# Tuning a minibinder against a NosL family protein

The target is a NosL family protein from Nitrospinota, and the binder is a 65-residue minibinder.

Target sequence: MNITIRSLGFLISLMVLFNGSAWAAPEAQLKLWKKSEHYYGSCGHCSEFITFSPAFDTPDFTEFSHYFLDGYYTADLTGPEGATVTLYGDRNFAKDRGLLVIVKKDDRLVSIQDLESFTANTWSERPATEKSGAFRAYYQPFPQFARNVASLAWEQSAN

Starting binder: ELFFARNPGAKKLKIRFYDLDDNTYEEVELLREEFLKKGFTSEDFREFVKEKAKDYQEVEFIFEQ

Modelled complex:
């Protein structure tokens, strides 16, 4: 295995200072944060998250779904209005263990702290708040869905 | 099981270890072809991440083509 270690934080900080203005909404990107109810698991003291690009769908990240035994996912979705991602509770985009469709309704970061907080089997409209942009969500429930998200697919325009 | 074997669209995995006190990070890159050829196990991967993460506050996993 070739493991390459790079230290980019200093350069990123300098670029941010050089470009000091607020930046536009980034390209679509989903971050799934695994939250732990205990801080003493294998990472212990750190937060862990997975970053997904709309360049491809991810049919199986179950290895990360159980990374912390007692953890659950939260979601941060960036990108333009209309960016759409579906989270599935089972591998290979199967619908048998629940799903959550997230549709951005403005250019701000969408932040969802509880993936199971939506009314079952209907669209929920969530207006922008100080902490999150506007979005719609469609939730097909399944027990412990937020702990067991296992695949995701992006919707392309006109798909 | 190995995420590369189950995710054919992913050609690399980048792992960023963030030092929030210094606002820096270190990055490790795992290439799909090398990972699968060398038989690196999921347990080896998890132990590597756990040991390295001891000095950091955040760990980011980034799948790329």
């Amino acid at each position: 295995m070739n493991i390459t270690i790079r230290s980019l934080g200093f350069l990123i900080s300098l670029m941010v200072l050089f470009n000091g203005s607020a930046w536009a909404a980034p390209e679509a990107q989903l971050k799934l944060w695994k939250k732990s109810e205990h801080y003493y698991g294998s990472c212990g003291h750190c937060s862990e998250f997975i970053t997904f690009s709309p360049a491809f769908d991810t049919p199986d990240f179950t290895e990360f779904s159980h990374y912390f035994l007692d953890g659950y996912y939260t979601a941060d979705l960036t990108g333009p209005e209309g960016a759409t991602v579906t989270l599935y509770g089972d591998r290979n985009f199967a619908k048998d263990r629940g799903l959550l469709v997230i549709v951005k309704k403005d250019d701000r970061l969408v932040s969802i702290q509880d993936l199971e907080s939506f009314t079952a089997n209907t669209w929920s409209e969530r207006p922008a708040t100080e902490k999150s942009g506007a979005f719609r969500a469609y939730y097909q429930p399944f027990p412990q869905f937020a702990r067991n998200v296992a695949s995701l697919a992006w919707e392309q325009s006109a798909n | 099981e190995l995420f590369f074997a189950r995710n054919p669209g992913a050609k690399k995995l980048k792992i960023r270890f963030y030092d929030l006190d210094d606002n820096t990070y270190e990055e490790v890159e795992l290439l799909r072809e090398e990972f699968l050829k060398k038989g690196f196990t999921s347990e080896d991967f998890r132990e590597f991440v756990k040991e390295k993460a001891k000095d950091y506050q955040e760990v980011e996993f980034i799948f790329e083509q």

The target's site comprises an exposed strand around S47–T51, a neighbouring loop bearing F56 and D60, and a short helix spanning F61–F64. All structures and outcomes here are computed, so experiments might disagree.

Mutations are always in the binder, and each design is compared with the baseline, the best design so far.

## 1. F35M/A53N

If the starting binder acquires F35M/A53N, which way does binding move?

Prediction: Downward, most likely. Position 35 makes no lasting target contact either way, while N53 loses alanine's backbone hydrogen bond to target H45. Either mutation could be responsible.

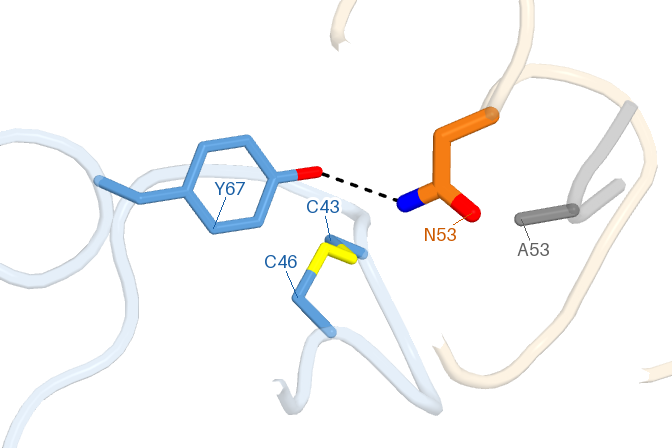
A53N near target C43, C46 and Y67, with the old side chain gray, the new one orange and target residues blue. The close-ups each come from a single predicted structure, whose polar contacts are dashed; the text follows the consensus of the predictions, so the two can differ.

## 2. A53G/F61Y

How does binding shift, if at all, with A53G/F61Y?

Prediction: It shifts upward, and this becomes the baseline. In the binder's third strand, Y61 keeps phenylalanine's packing against target E48, I50 and F64 and adds a hydrogen bond to E48, plausibly through its hydroxyl. G53 gives up the bond to target H45 and the binder repositions, so the credit cannot be divided.

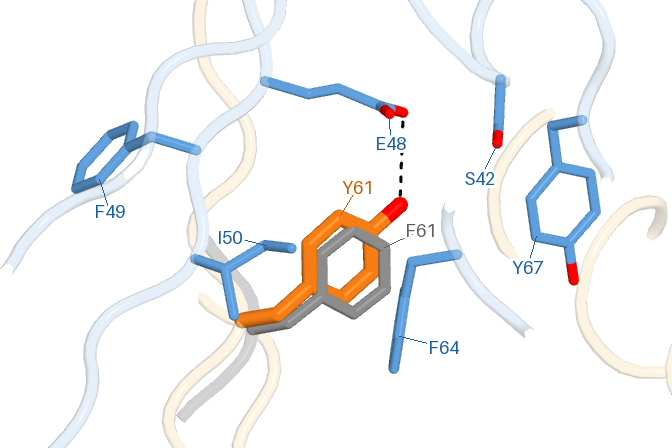
F61Y among target E48, I50 and F64.

## 3. E60Q/F63Y

What effect does E60Q/F63Y have on binding?

Prediction: Strongly unfavourable, with no reliable placement of the binder. In the baseline, E60 forms a salt bridge with target K31 and a hydrogen bond with T51, while F63 nestles among target I50, F52, F56 and F64. Removing the charge or pushing a hydroxyl into that oily patch could each be costly.

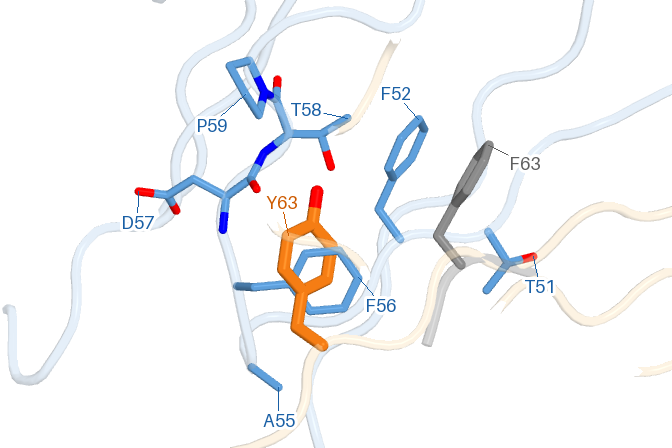
F63Y near target F52, F56 and T58, overlaid on the baseline pose.

## 4. F3I/F63M

How does F3I/F63M compare with the baseline in affinity?

Prediction: It matches closely, and is not kept. I3 still touches target F64, trading E63 for F61. M63 keeps target F56 and reaches T58, but leaves I50, F52 and F64. Flexible, nonpolar methionine seems tolerable in this pairing.

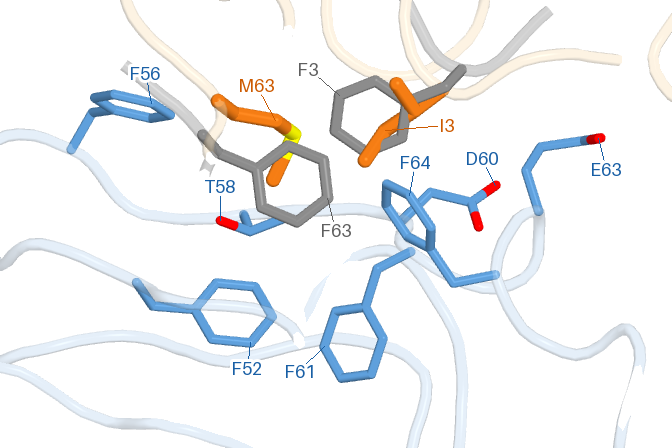
F3I/F63M near target F56, T58, F61 and F64.

## 5. Y18G/K54F

Where does binding go if the baseline takes on Y18G/K54F?

Prediction: Sharply downward, leaving no dependable pose. Binder Y18 only grazes target F49 and K54 has no stable contact, so the interface offers little explanation. Glycine may destabilise the binder's first strand.

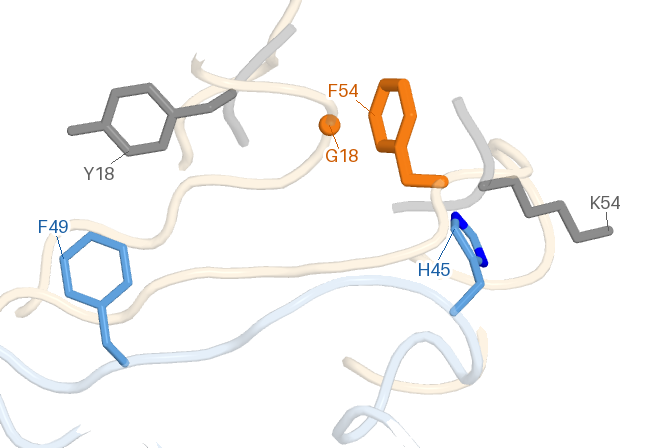
Y18G/K54F near target H45 and F49, overlaid on the baseline pose.

## 6. N7Y/E58Y

Does N7Y/E58Y shift binding?

Prediction: It shifts downward. Binder N7 rests against target P59 and D60, hydrogen-bonding to the D60 backbone. Tyrosine loses that bond and lies against target T58, F61 and F64, while Y58 leaves target W33 for S47. The pose moves, perhaps to accommodate the rings.

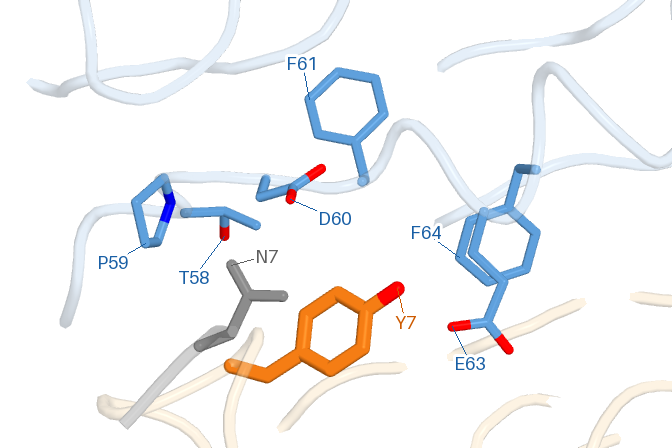
N7Y near target P59, D60, F61 and F64.

## 7. R6A/Y61D

How is binding affected by R6A/Y61D?

Prediction: It suffers badly. Alanine removes R6's salt bridge to target D60 and hydrogen bond to T62. D61 keeps the strand pairing and bonds to target Y67, but loses E48 and F64. Its negative charge probably sits poorly near that glutamate.

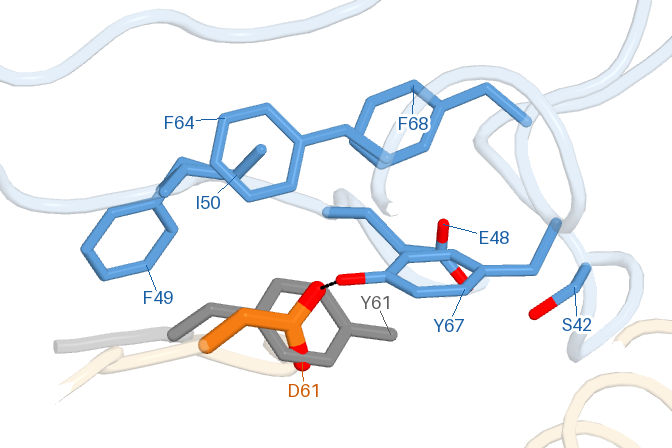
Y61D near target E48, I50, F64 and Y67.

## 8. E60K/F63L

How does the affinity of E60K/F63L measure up?

Prediction: It falls far short, and the binder finds no convincing position. Lysine puts a like charge where E60 pairs with target K31, and branched leucine may fit the aromatic patch differently from F63.

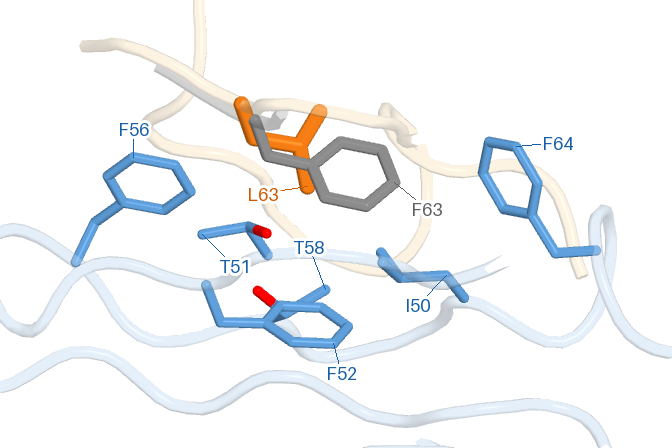
F63L near target I50, F52, F56 and F64, overlaid on the baseline pose.

## 9. Q57M/E60Y

Supposing the baseline gains Q57M/E60Y, which direction does binding take?

Prediction: Steeply downward, without a trustworthy pose. Q57 pairs with target S47 through its backbone, which methionine could also do. Suspicion therefore leans toward replacing the E60 carboxylate beside target K31 and T51.

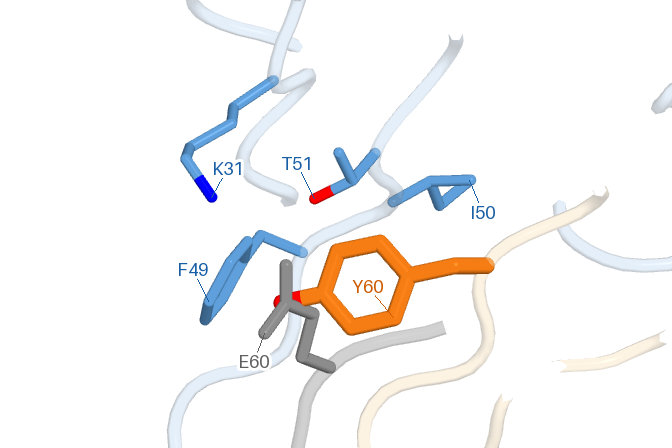
E60Y near target K31, F49 and T51, overlaid on the baseline pose.

## 10. K54I/E60F

What shift, if any, comes with K54I/E60F?

Prediction: A large downward one, with the placement unresolved. K54 has no persistent target contact to lose. F60 might stack on target F49, but its ring cannot reproduce glutamate's polar bonds.

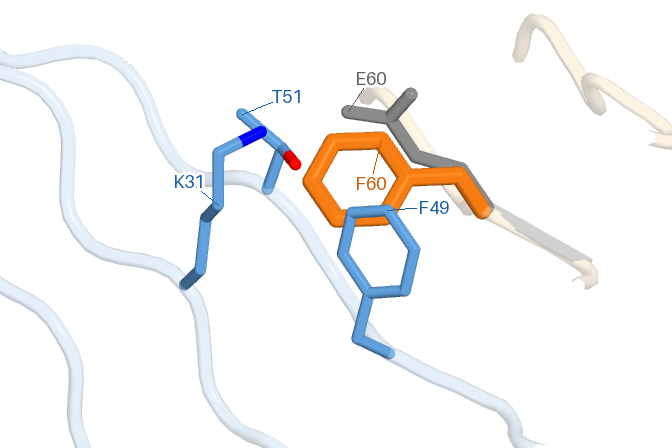
E60F near target K31, F49 and T51, overlaid on the baseline pose.

## 11. K54T/Q57I

What does K54T/Q57I do to binding?

Prediction: The effect is very unfavourable, and no credible pose emerges. Neither original side chain has a steady target contact, so the cause is unclear. Every design replacing K54 has fared this way, hinting at a role within the binder.

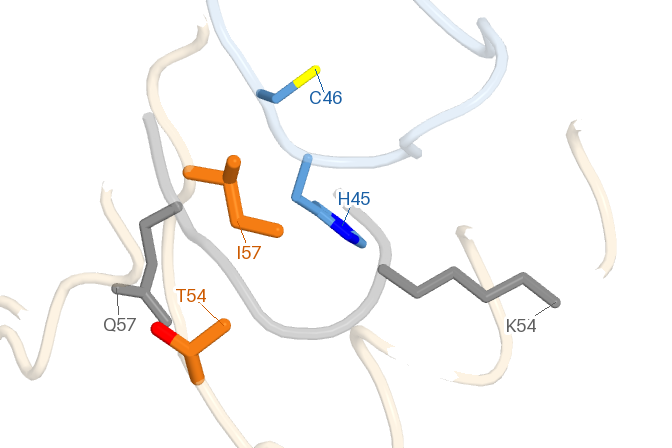
K54T/Q57I near target H45 and C46.

## 12. F3L/F63W

How does F3L/F63W stand against the baseline in affinity?

Prediction: Far below it. L3 keeps target F64 but loses E63. W63 touches target F56 and F64 while losing I50, F52 and the backbone bond to T51. Methionine loses similar contacts in a design that holds level, so tryptophan's rigid bulk may be the difference.

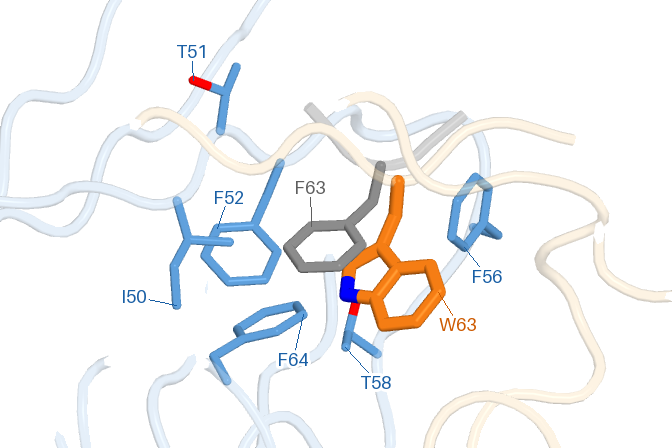
F63W near target I50, F52, F56 and F64.

## 13. R46N/E60I

With R46N/E60I added, which way does binding head?

Prediction: Far downward, with no settled pose. Binder R46 merely brushes target S42 and Y67, whereas isoleucine removes the charge facing target K31. Losing E60 is the likelier cause, though it never changes alone.

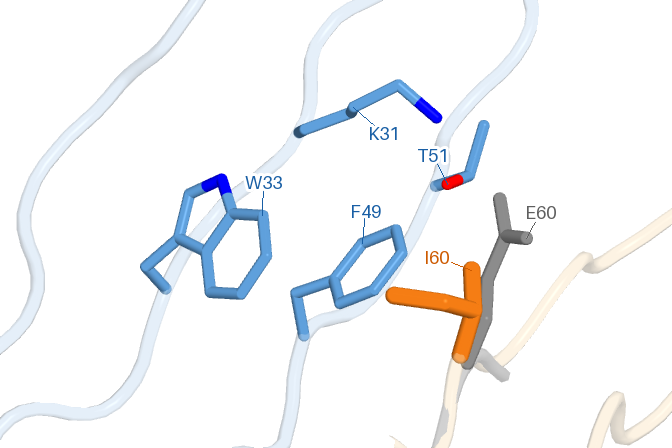
E60I near target K31, F49 and T51, overlaid on the baseline pose.

## 14. F45L/K50P

Is there a shift in binding with F45L/K50P?

Prediction: Yes, downward. L45 still meets target F64, and P50 loses only faint contacts with target S42 and C43. Proline may distort the binder's second helix: the pose changes, and binder F63 leaves target F52.

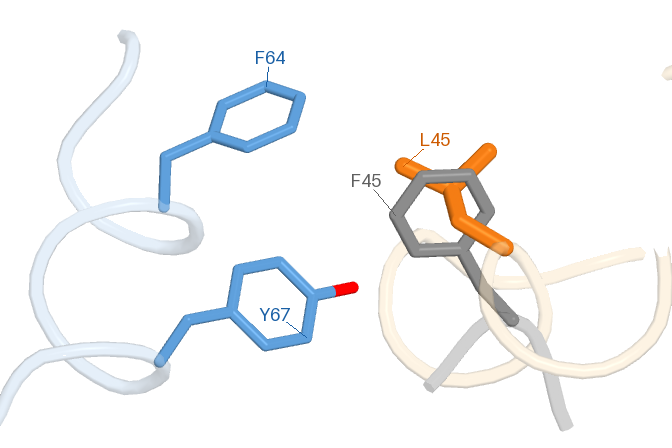
F45L beside target F64 and Y67.

## 15. V59I/I62V

What is the effect of V59I/I62V on binding?

Prediction: Favourable, making this the baseline. Like valine, I59 touches target C46 and pairs with the S47 and F49 backbone, while position 62 still skims T51. Isoleucine may fill the space better, but the contacts do not explain the gain. Binder E60 even loses its salt bridge to target K31, so that bridge is probably not its whole role.

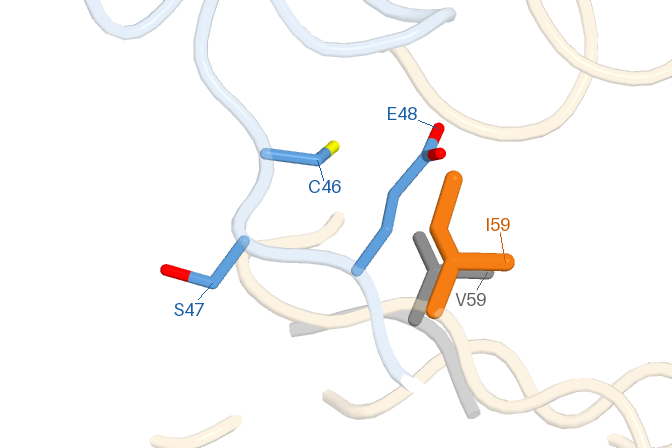
V59I beside target C46, S47 and E48.

## 16. Q57D/I59V

How does Q57D/I59V compare in affinity?

Prediction: It falls short. D57 preserves the backbone bond to target S47. The shorter V59 stays paired with the target strand but loses C46, a possible source of the decline.

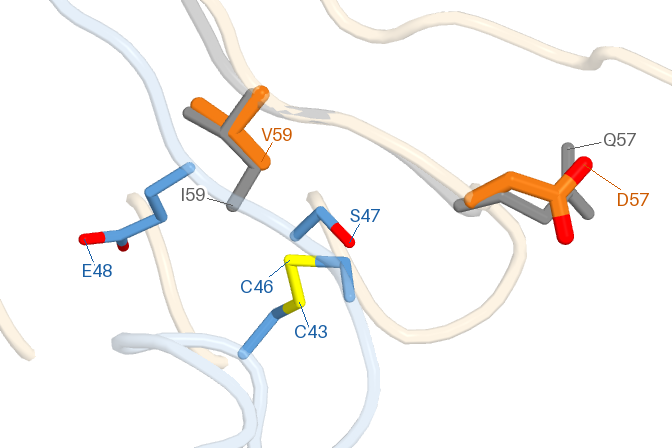
Q57D/I59V near target C46, S47 and E48.

## 17. Q57D/F63P

If the baseline acquires Q57D/F63P, where does binding move?

Prediction: Upward, most likely, and both mutations are carried forward. D57 again pairs with target S47. Binder F63 now reaches only target F56 and F64, whereas P63, in an adjusted pose, also contacts I50 and F52. Its compact ring may seat more snugly. Binder L13 gains target F64, and E58 hydrogen-bonds to target S47.

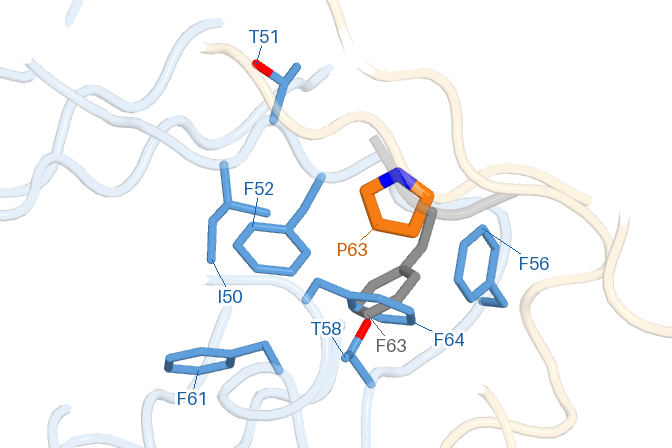
F63P among target I50, F52, F56 and F64.

## 18. N7L/I59V

How does binding shift under N7L/I59V?

Prediction: It shifts downward. Leucine keeps target F64 but loses N7's hydrogen bonds to target D60 and E63, and the binder moves. V59 retains its contacts this time, which points toward the loss of asparagine's polar bonds.

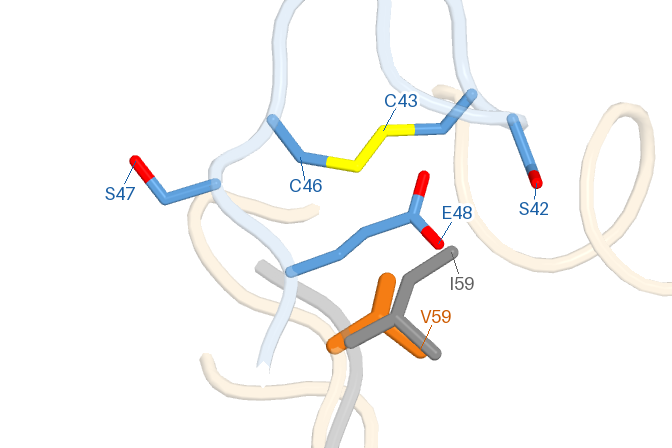
I59V beside target C46, S47 and E48.

## 19. F4Y/F45S

How would you describe the effect of F4Y/F45S on binding?

Prediction: Unfavourable. Binder F4 and F45 both lean on target F64, and F4's backbone bonds to target E63. In a different pose, Y4 only grazes target N92 and S45 makes no lasting contact. Losing the nonpolar cover over F64 probably hurts.

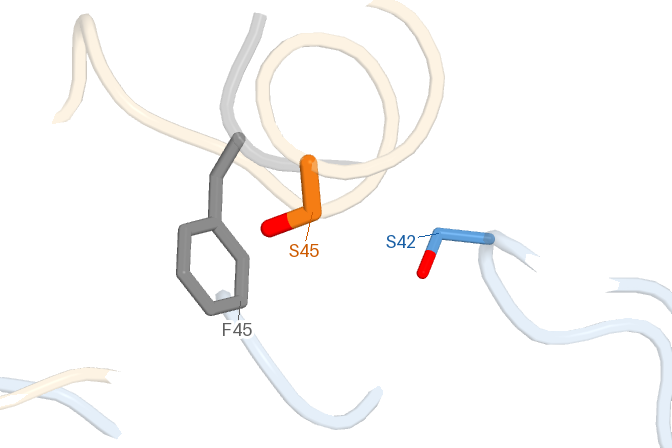
F45S near target S42, with the baseline binder overlaid on the new pose.

## What the target wants

The best design is design 17, which carries A53G/Q57D/V59I/F61Y/I62V/F63P. It is predicted to bind far better than the start, with a confidently modelled interface.

Final binder: ELFFARNPGAKKLKIRFYDLDDNTYEEVELLREEFLKKGFTSEDFREFVKEKGKDYDEIEYVPEQ

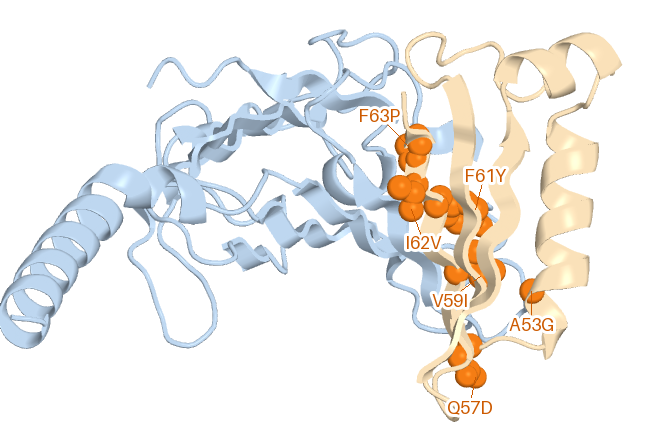
The final complex, with the target pale blue, the binder pale orange and side chains that differ from the start as orange spheres.

Because mutations come in pairs, individual preferences remain inferences. The predictions favor a binder strand, positions 57–61, paired with target S47–T51. It suits isoleucine at 59 against target C46, glutamate at 60 facing K31 and T51, and tyrosine at 61, which both packs and hydrogen-bonds to E48.

They also favor nonpolar cover for target I50, F52, F56 and F64, with compact proline at binder position 63 and phenylalanines at 4 and 45. In the binder's opening loop, R6 and N7 supply polar partners for target D60 and E63.

The predictions disfavor replacing binder E60 or K54, placing aspartate at 61, putting tyrosine, leucine or tryptophan at 63, exchanging N7 for a hydrophobic residue, and introducing proline at 50 in the helix.